# Side-chain replacements in a nanobody against a Pectobacterium type IV pilus protein

Target, type IV pilus protein from Pectobacterium: MANMLLLITAILLAYFPGNSVAQGKSPAKYTVQPWVACINAASVKYFIDTLLIEAVMEQESSFNPHAVNRSNSDGSADYGLMMVNSGNIPKLIREGIISTEQDLLDKPCLNIQIGTRLLASHFQVCGITWNCLGSYNAGFGDKRHRLRENYADIIWKRYERLLRERRGIVLK

Starting nanobody, numbered sequentially along the chain: QLQLVESGGGLVQAGGSMRLSCAASGSGLDYNKGWHRQAPGKQRELVAAIGDDDKGYDDSVKGRFTISRDNTKNTVYLQMNSLKVEDTAVYYCARRKEDLIMNIYWGQGTQVTVSS

Backbone model:
Amino acid sequence: MANMLLLITAILLAYFPGNSVAQGKSPAKYTVQPWVACINAASVKYFIDTLLIEAVMEQESSFNPHAVNRSNSDGSADYGLMMVNSGNIPKLIREGIISTEQDLLDKPCLNIQIGTRLLASHFQVCGITWNCLGSYNAGFGDKRHRLRENYADIIWKRYERLLRERRGIVLK
Amino acid sequence: QLQLVESGGGLVQAGGSMRLSCAASGSGLDYNKGWHRQAPGKQRELVAAIGDDDKGYDDSVKGRFTISRDNTKNTVYLQMNSLKVEDTAVYYCARRKEDLIMNIYWGQGTQVTVSS
Repeated sequence: MANMLLLITAILLAYFPGNSVAQGKSPAKYTVQPWVACINAASVKYFIDTLLIEAVMEQESSFNPHAVNRSNSDGSADYGLMMVNSGNIPKLIREGIISTEQDLLDKPCLNIQIGTRLLASHFQVCGITWNCLGSYNAGFGDKRHRLRENYADIIWKRYERLLRERRGIVLK
Repeated sequence: QLQLVESGGGLVQAGGSMRLSCAASGSGLDYNKGWHRQAPGKQRELVAAIGDDDKGYDDSVKGRFTISRDNTKNTVYLQMNSLKVEDTAVYYCARRKEDLIMNIYWGQGTQVTVSS
């Protein structure tokens, strides 16, 4: 319960548009290639498809391991490739997974592991559905249904493109 | 329709070994392949998974369990060595299907019981 509540709160706080602004203006060109091995490792660790992890990462940071959003209205921040919300930090420190929030930027593959674990924990709470994936951005609040659907639609579009390009699959 | 059939479970003494098999039949490609387990009174947990180039294990089984596959038989295996009483659970084979990545297809489960 406490872990799920902390994850819920953190993800609710990360849904504002600041995520897209933070990575979209970087002059450096970022790609997924440096992270493929870490995405594969997270995929088998948490049983989440590699292209779903990639789609979320593209949306969250445009593959910028140094992405930061400090514009959330509640004062929280989002960090790194998977834009892990600062609301998760107390629990991550208690678990010994990170020492400070800077680790979320300095250790990109750890960021991927943490973000993928958070996504898996959301599916545990509300089921393995596209609606539930939207909670990664918008959380579980009753009044957030439209925000969850909007995020899910964005991720679905990225995922559908990746399926076509990488696996030759056209969704029906 | 993708169908998964587990085999190989049963009773084993602590310290012993057992191999589980999961044969798949039906149409479609699948992407995540793995084994989960559920002990009495606990939530189902991922034990091991295999991707194209990687294998992943829960920390409690790492070094003792090995996941492998034979793509010509569409079969995934779990070799379990140095078994402990706490490994007692129902073991489920699991796979995701290509066009519905949110759907996990589960086998019926096979009981593994480790006696002291």

Every statement about binding here rests on prediction, with structures and outcomes computed rather than measured.

## CDR contacts around target Val44, Phe47 and Arg167

The starting nanobody serves as the template, the best design so far, and the first variant changes its CDR2 aspartate 54 to phenylalanine. The aspartate lies against target Asn40 and Val44 and hydrogen-bonds to the backbone of Ala41. The variant ranks lower and has no reliable predicted placement. A bulky ring may suit this partly polar spot less well than a small polar group.

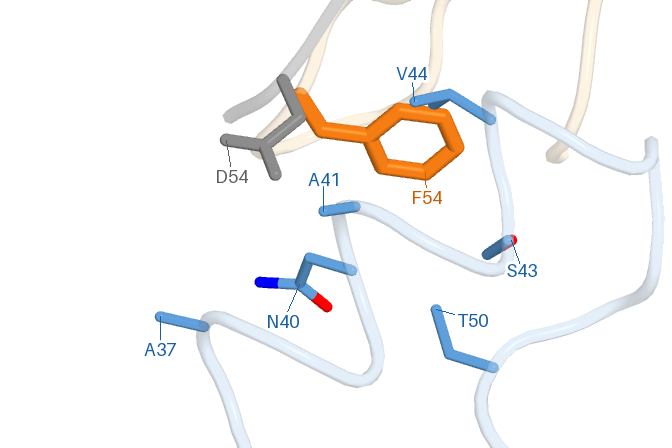
Aspartate 54 to phenylalanine near target Asn40, Ala41 and Val44, with the old side chain gray, the new one orange and target residues blue. Here and below, any dashes link polar atoms that lie close in one sampled model; a bond that most other predictions lack is treated as absent in the text.

In CDR3, a variant changes arginine 95 to leucine, at a position that only grazes target Phe47. It ranks below the template. Its binding geometry is uncertain, and the arginine's marginal contact does not explain the loss.

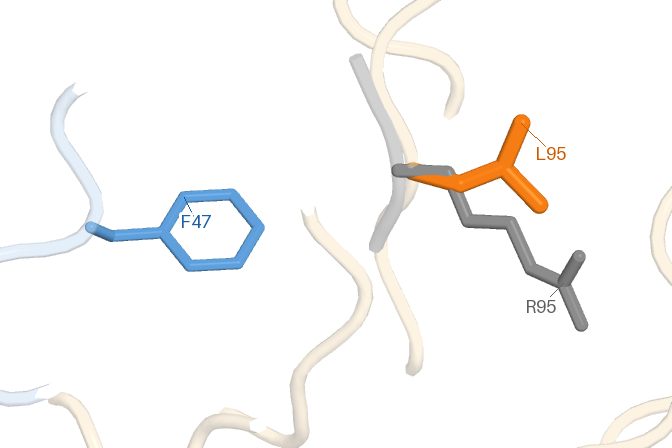
Arginine 95 to leucine, shown with target Phe47.

The next replacement, tyrosine 31 to aspartate, removes a CDR1 ring that rests against target Arg167. The result is a lower rank, with no dependable model of the complex. Although aspartate could in principle pair with arginine, it apparently does not make up for the ring in this template.

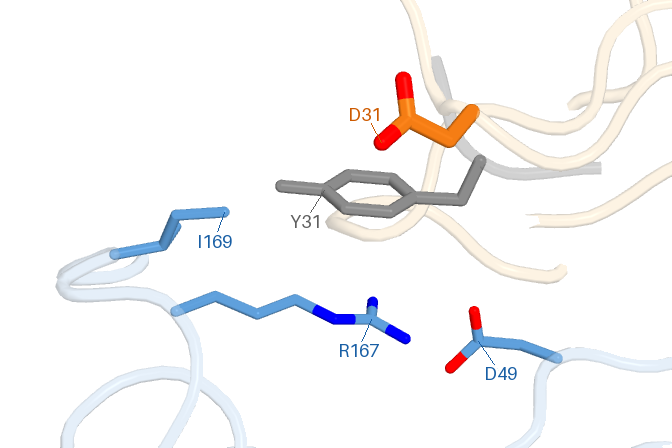
Tyrosine 31 to aspartate beside target Asp49, Arg167 and Ile169.

Changing arginine 95 to serine revisits the CDR3 position at the fringe of target Phe47. This variant also ranks lower and cannot be placed with confidence. Since both a hydrophobic and a small polar replacement fall short, the arginine may help support the nanobody's own loop.

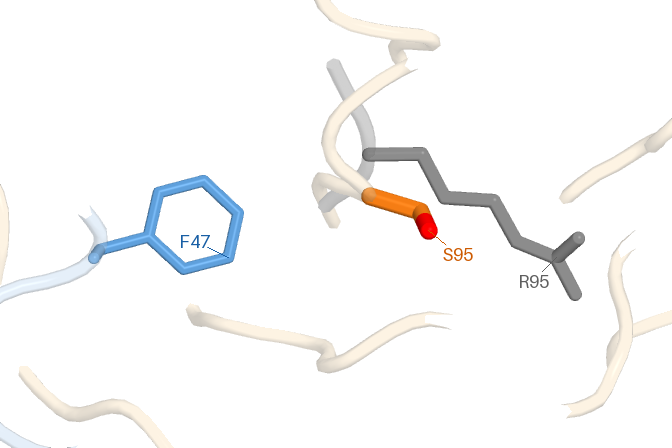
Arginine 95 to serine next to target Phe47.

Another variant combines asparagine 32 to tryptophan in CDR1 with isoleucine 104 to proline in CDR3. The asparagine touches target Phe47 and hydrogen-bonds to Ser43 and the Asp49 backbone, while the isoleucine contacts target Phe47 and Ile128. The pair ranks lower, and its contacts remain unresolved. Either the bulk of tryptophan or the backbone restriction of proline could be responsible.

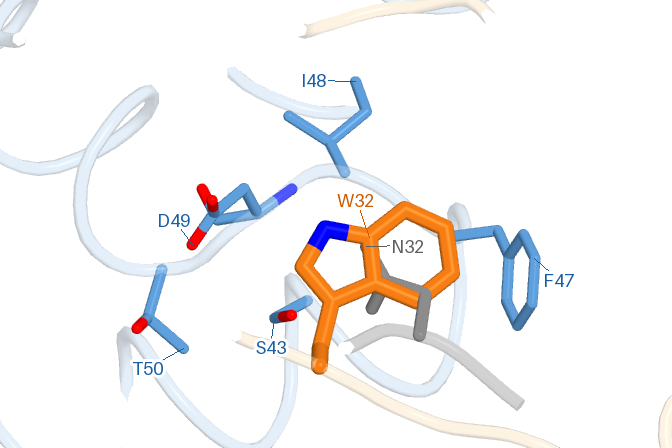
Asparagine 32 to tryptophan among target Ser43, Phe47, Ile48 and Asp49.

A single replacement, asparagine 32 to leucine, removes the same amide from beside target Ser43, Phe47 and Asp49. This variant ranks far higher and becomes the template. Leu32 gives up the hydrogen bonds and nestles against target Phe47 and Ile48. Leucine is close to asparagine in size, so the likely benefit is that it covers these hydrophobic side chains without burying a polar group.

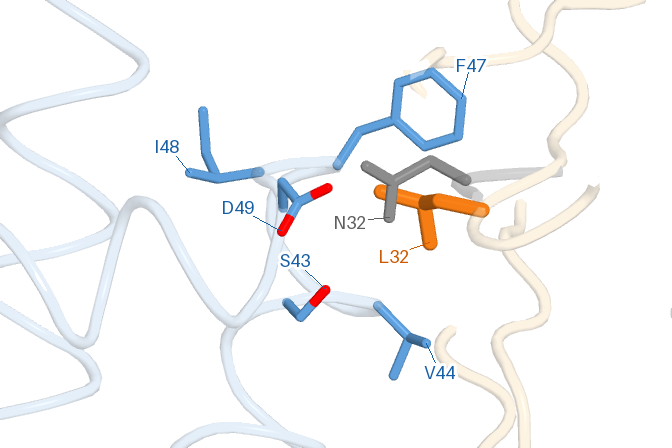
Asparagine 32 to leucine, with target Ser43, Val44, Phe47, Ile48 and Asp49.

With Leu32 in place, CDR3 receives arginine 96 to proline and isoleucine 104 to glutamine. The arginine lies along target Phe47 and hydrogen-bonds to its backbone, and the isoleucine spans target Phe47 and Ile128. The combination ranks far lower. Pro96 hardly reaches Phe47, Gln104 keeps only Ile128, and nanobody Asp59 loses its salt bridge to target Lys45. Uncovering Phe47 is a plausible cause, though the two replacements cannot be judged separately.

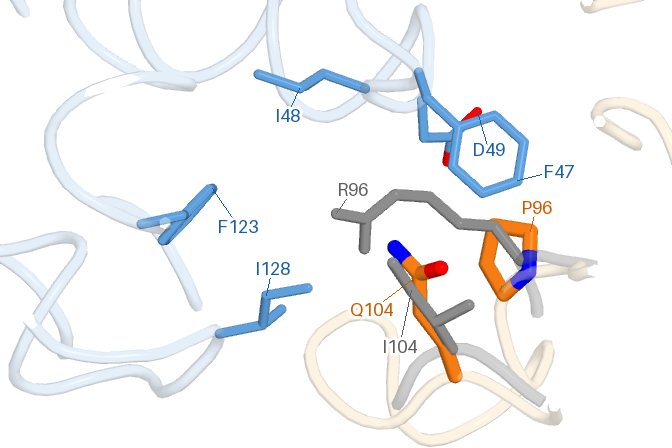
Arginine 96 to proline and isoleucine 104 to glutamine around target Phe47 and Ile128.

In CDR1, leucine 32 to methionine is paired with glycine 34 to tyrosine. The leucine contacts target Phe47 and Ile48, whereas the glycine just brushes Phe47. A far lower rank follows, with no trustworthy arrangement of the two proteins. Tyrosine may not fit where there was no side chain, or flexible methionine may fill the leucine's space poorly.

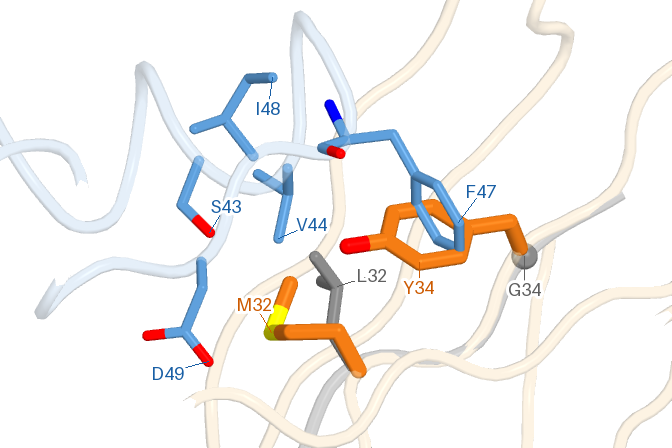
Leucine 32 to methionine and glycine 34 to tyrosine near target Val44, Phe47 and Ile48.

Tyrosine 31 to aspartate returns, now alongside lysine 33 to methionine. In the template, the tyrosine leans on target Arg167 and the lysine scarcely meets target Phe47. The rank is essentially unchanged, and neither replacement is kept. Asp31 finds no lasting partner, and Met33 stays as peripheral as the lysine. Asp31 was costly earlier, so either Leu32 makes the ring dispensable or Met33 compensates.

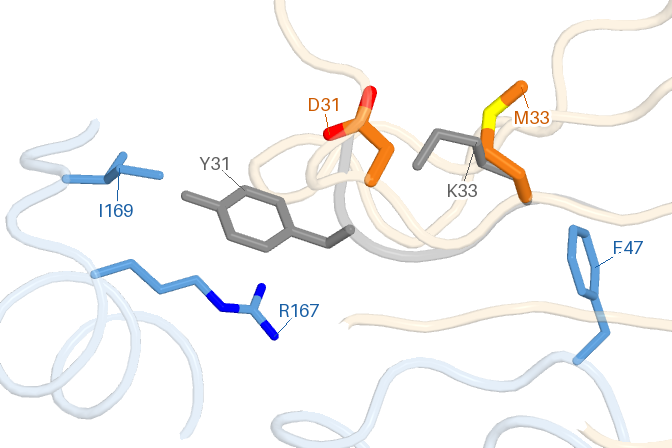
Tyrosine 31 to aspartate and lysine 33 to methionine, with target Phe47, Arg167 and Ile169.

## CDR3 near target Trp130 and CDR1 near target Ile48

The replacement isoleucine 101 to proline alters a CDR3 residue that, in the current template, makes only glancing contact with target Trp130. The variant ranks higher and is carried forward. Pro101 sits against target Asp49, Trp130 and Tyr159. Elsewhere, nanobody Tyr31 gains packing and a hydrogen bond with target Asp49, and nanobody Met102 reaches target Leu52. The proline ring probably favors a loop shape that seats better on this largely aromatic surface.

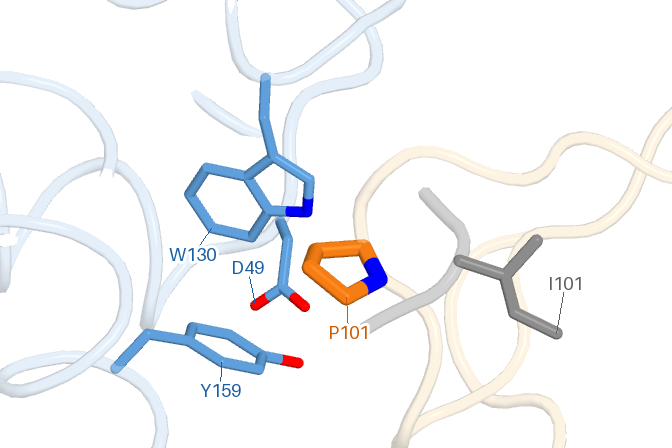
Isoleucine 101 to proline beside target Asp49, Trp130 and Tyr159.

The following variant changes leucine 32 to tyrosine and proline 101 to isoleucine. The leucine now touches target Val44 as well as Phe47 and Ile48, and the proline meets target Asp49, Trp130 and Tyr159. Together the replacements rank far lower and leave the complex poorly defined. Restoring Ile101 alone would recreate the previous template, so the loss of a defined complex points to Tyr32, which is probably too large for the site.

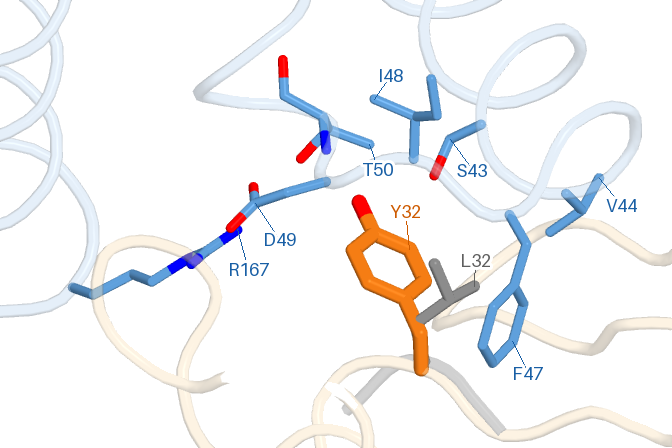
Leucine 32 to tyrosine among target Val44, Phe47, Ile48 and Asp49.

## CDR2 and CDR1 near target Val44, and CDR3 near target Phe123

In CDR2, glycine 51 to isoleucine adds a side chain where the nanobody only skims target Val44. The variant ranks about level with the template and is not adopted. Ile51 does contact Val44, and hydrogen bonds form from nanobody Tyr31 to target Thr50 and from nanobody Asp54 to target Asn40. Asp54 loses its own contact with Val44, however, so the changes may roughly cancel.

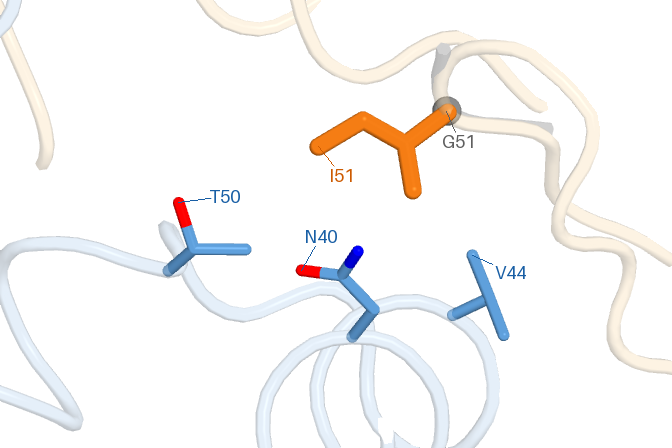
Glycine 51 to isoleucine, with target Asn40, Val44 and Thr50.

Also in CDR2, aspartate 54 to asparagine accompanies glycine 56 to leucine. The aspartate rests on target Asn40 and Val44, and the glycine lies at the edge of Val44. This design ranks far below the template, and its position on the target is unclear. Leucine might crowd the interface or strain a backbone suited to glycine, and the lost charge could also matter.

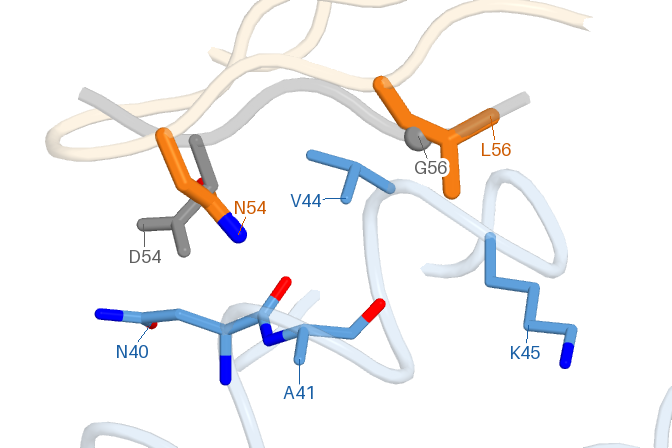
Aspartate 54 to asparagine and glycine 56 to leucine near target Asn40, Ala41, Val44 and Lys45.

Changing leucine 32 to glycine removes the CDR1 side chain that meets target Val44, Phe47 and Ile48. On its own, this replacement ranks far lower. No convincing complex emerges, which supports the inference that this position needs a hydrophobic side chain to fill it.

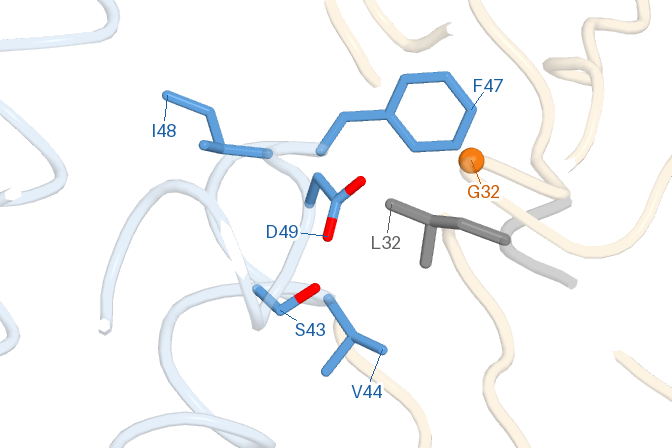
Leucine 32 to glycine, facing target Val44, Phe47 and Ile48.

A further variant joins isoleucine 50 to phenylalanine in CDR2 with methionine 102 to histidine in CDR3. The isoleucine has little contact with target Val44, but the methionine lies among target Leu52, Phe123, Ile128, Thr129, Trp130 and Leu133. The rank is far lower, and new contacts cannot be assigned. A rigid, polar histidine would probably suit that mostly hydrophobic pocket poorly, although Phe50 could also disturb the nanobody.

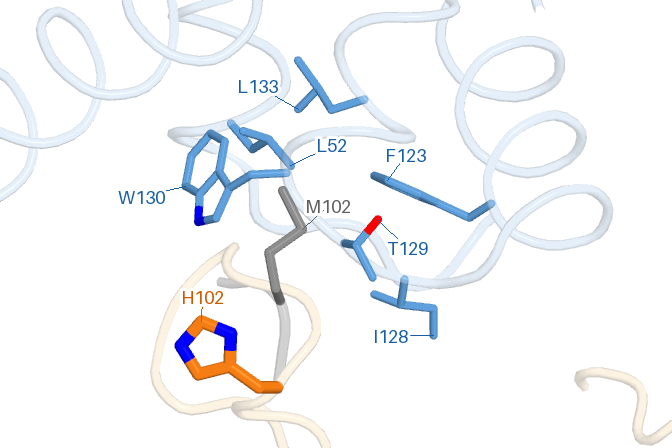
Methionine 102 to histidine among target Leu52, Phe123, Ile128, Trp130 and Leu133.

## CDR3 at the target's C-terminal region

Aspartate 30 to asparagine in CDR1 is combined with aspartate 99 to glycine in CDR3. Asp30 has no persistent target contact, while Asp99 lies against target Ile169. The variant ranks higher, and both replacements are kept. Asn30 still lacks a steady partner, but the Gly99 backbone hydrogen-bonds to target Tyr159. Nanobody Glu98 exchanges its backbone hydrogen bonds to target Tyr159 and Arg167 for a salt bridge with Arg167. Glycine may let the loop settle while removing a charge from beside a hydrophobic residue, though a contribution from Asn30 cannot be excluded.

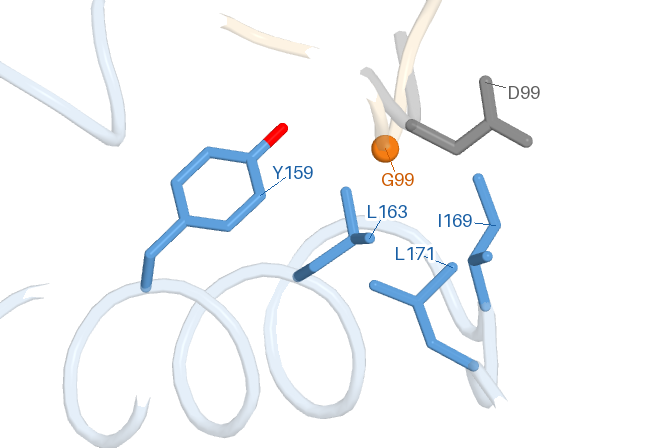
Aspartate 99 to glycine, with target Tyr159, Leu163, Ile169 and Leu171.

## The interface as a whole

The best design carries asparagine 32 to leucine, isoleucine 101 to proline, aspartate 30 to asparagine and aspartate 99 to glycine. It ranks far higher than the starting nanobody, and its interface is predicted with confidence.

Its sequence: QLQLVESGGGLVQAGGSMRLSCAASGSGLNYLKGWHRQAPGKQRELVAAIGDDDKGYDDSVKGRFTISRDNTKNTVYLQMNSLKVEDTAVYYCARRKEGLPMNIYWGQGTQVTVSS

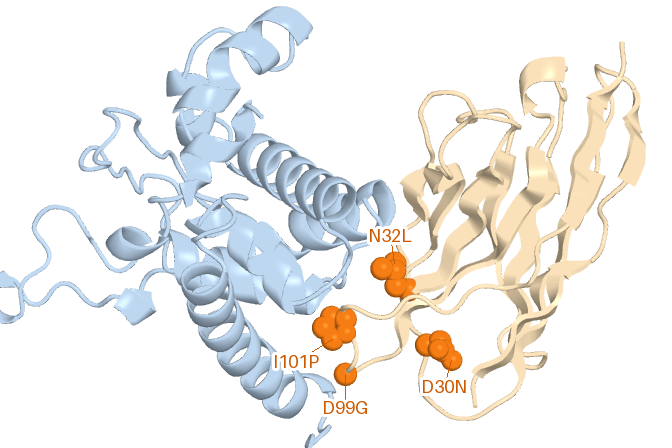
The whole final complex, with the target pale blue, the nanobody pale orange and side chains that differ from the start as orange spheres.

The predictions favor a binder that encloses target Phe47, here with nanobody Leu32, His36, Leu46, Ala49, Ala94, Arg96 and Ile104. The clearest preference is for a medium-sized, branched hydrophobic side chain at position 32, where leucine far outranks both glycine and a hydrogen-bonding asparagine.

In CDR3, the favored design places a flexible, hydrophobic Met102 in the pocket around target Phe123 and Trp130, and a rigid Pro101 against target Trp130 and Tyr159. Gly99 also appears suitable, although it is tested only with Asn30. Polar contacts border these patches, including salt bridges from nanobody Asp59 to target Lys45 and from nanobody Glu98 to target Arg167.

The predictions argue against aromatic bulk at nanobody positions 32 and 54, and against exchanging Arg95 for leucine or serine. Paired replacements suggest, less directly, avoiding large side chains at Gly34 and Gly56, polar ones at Met102 and Ile104, and proline at positions 96 and 104.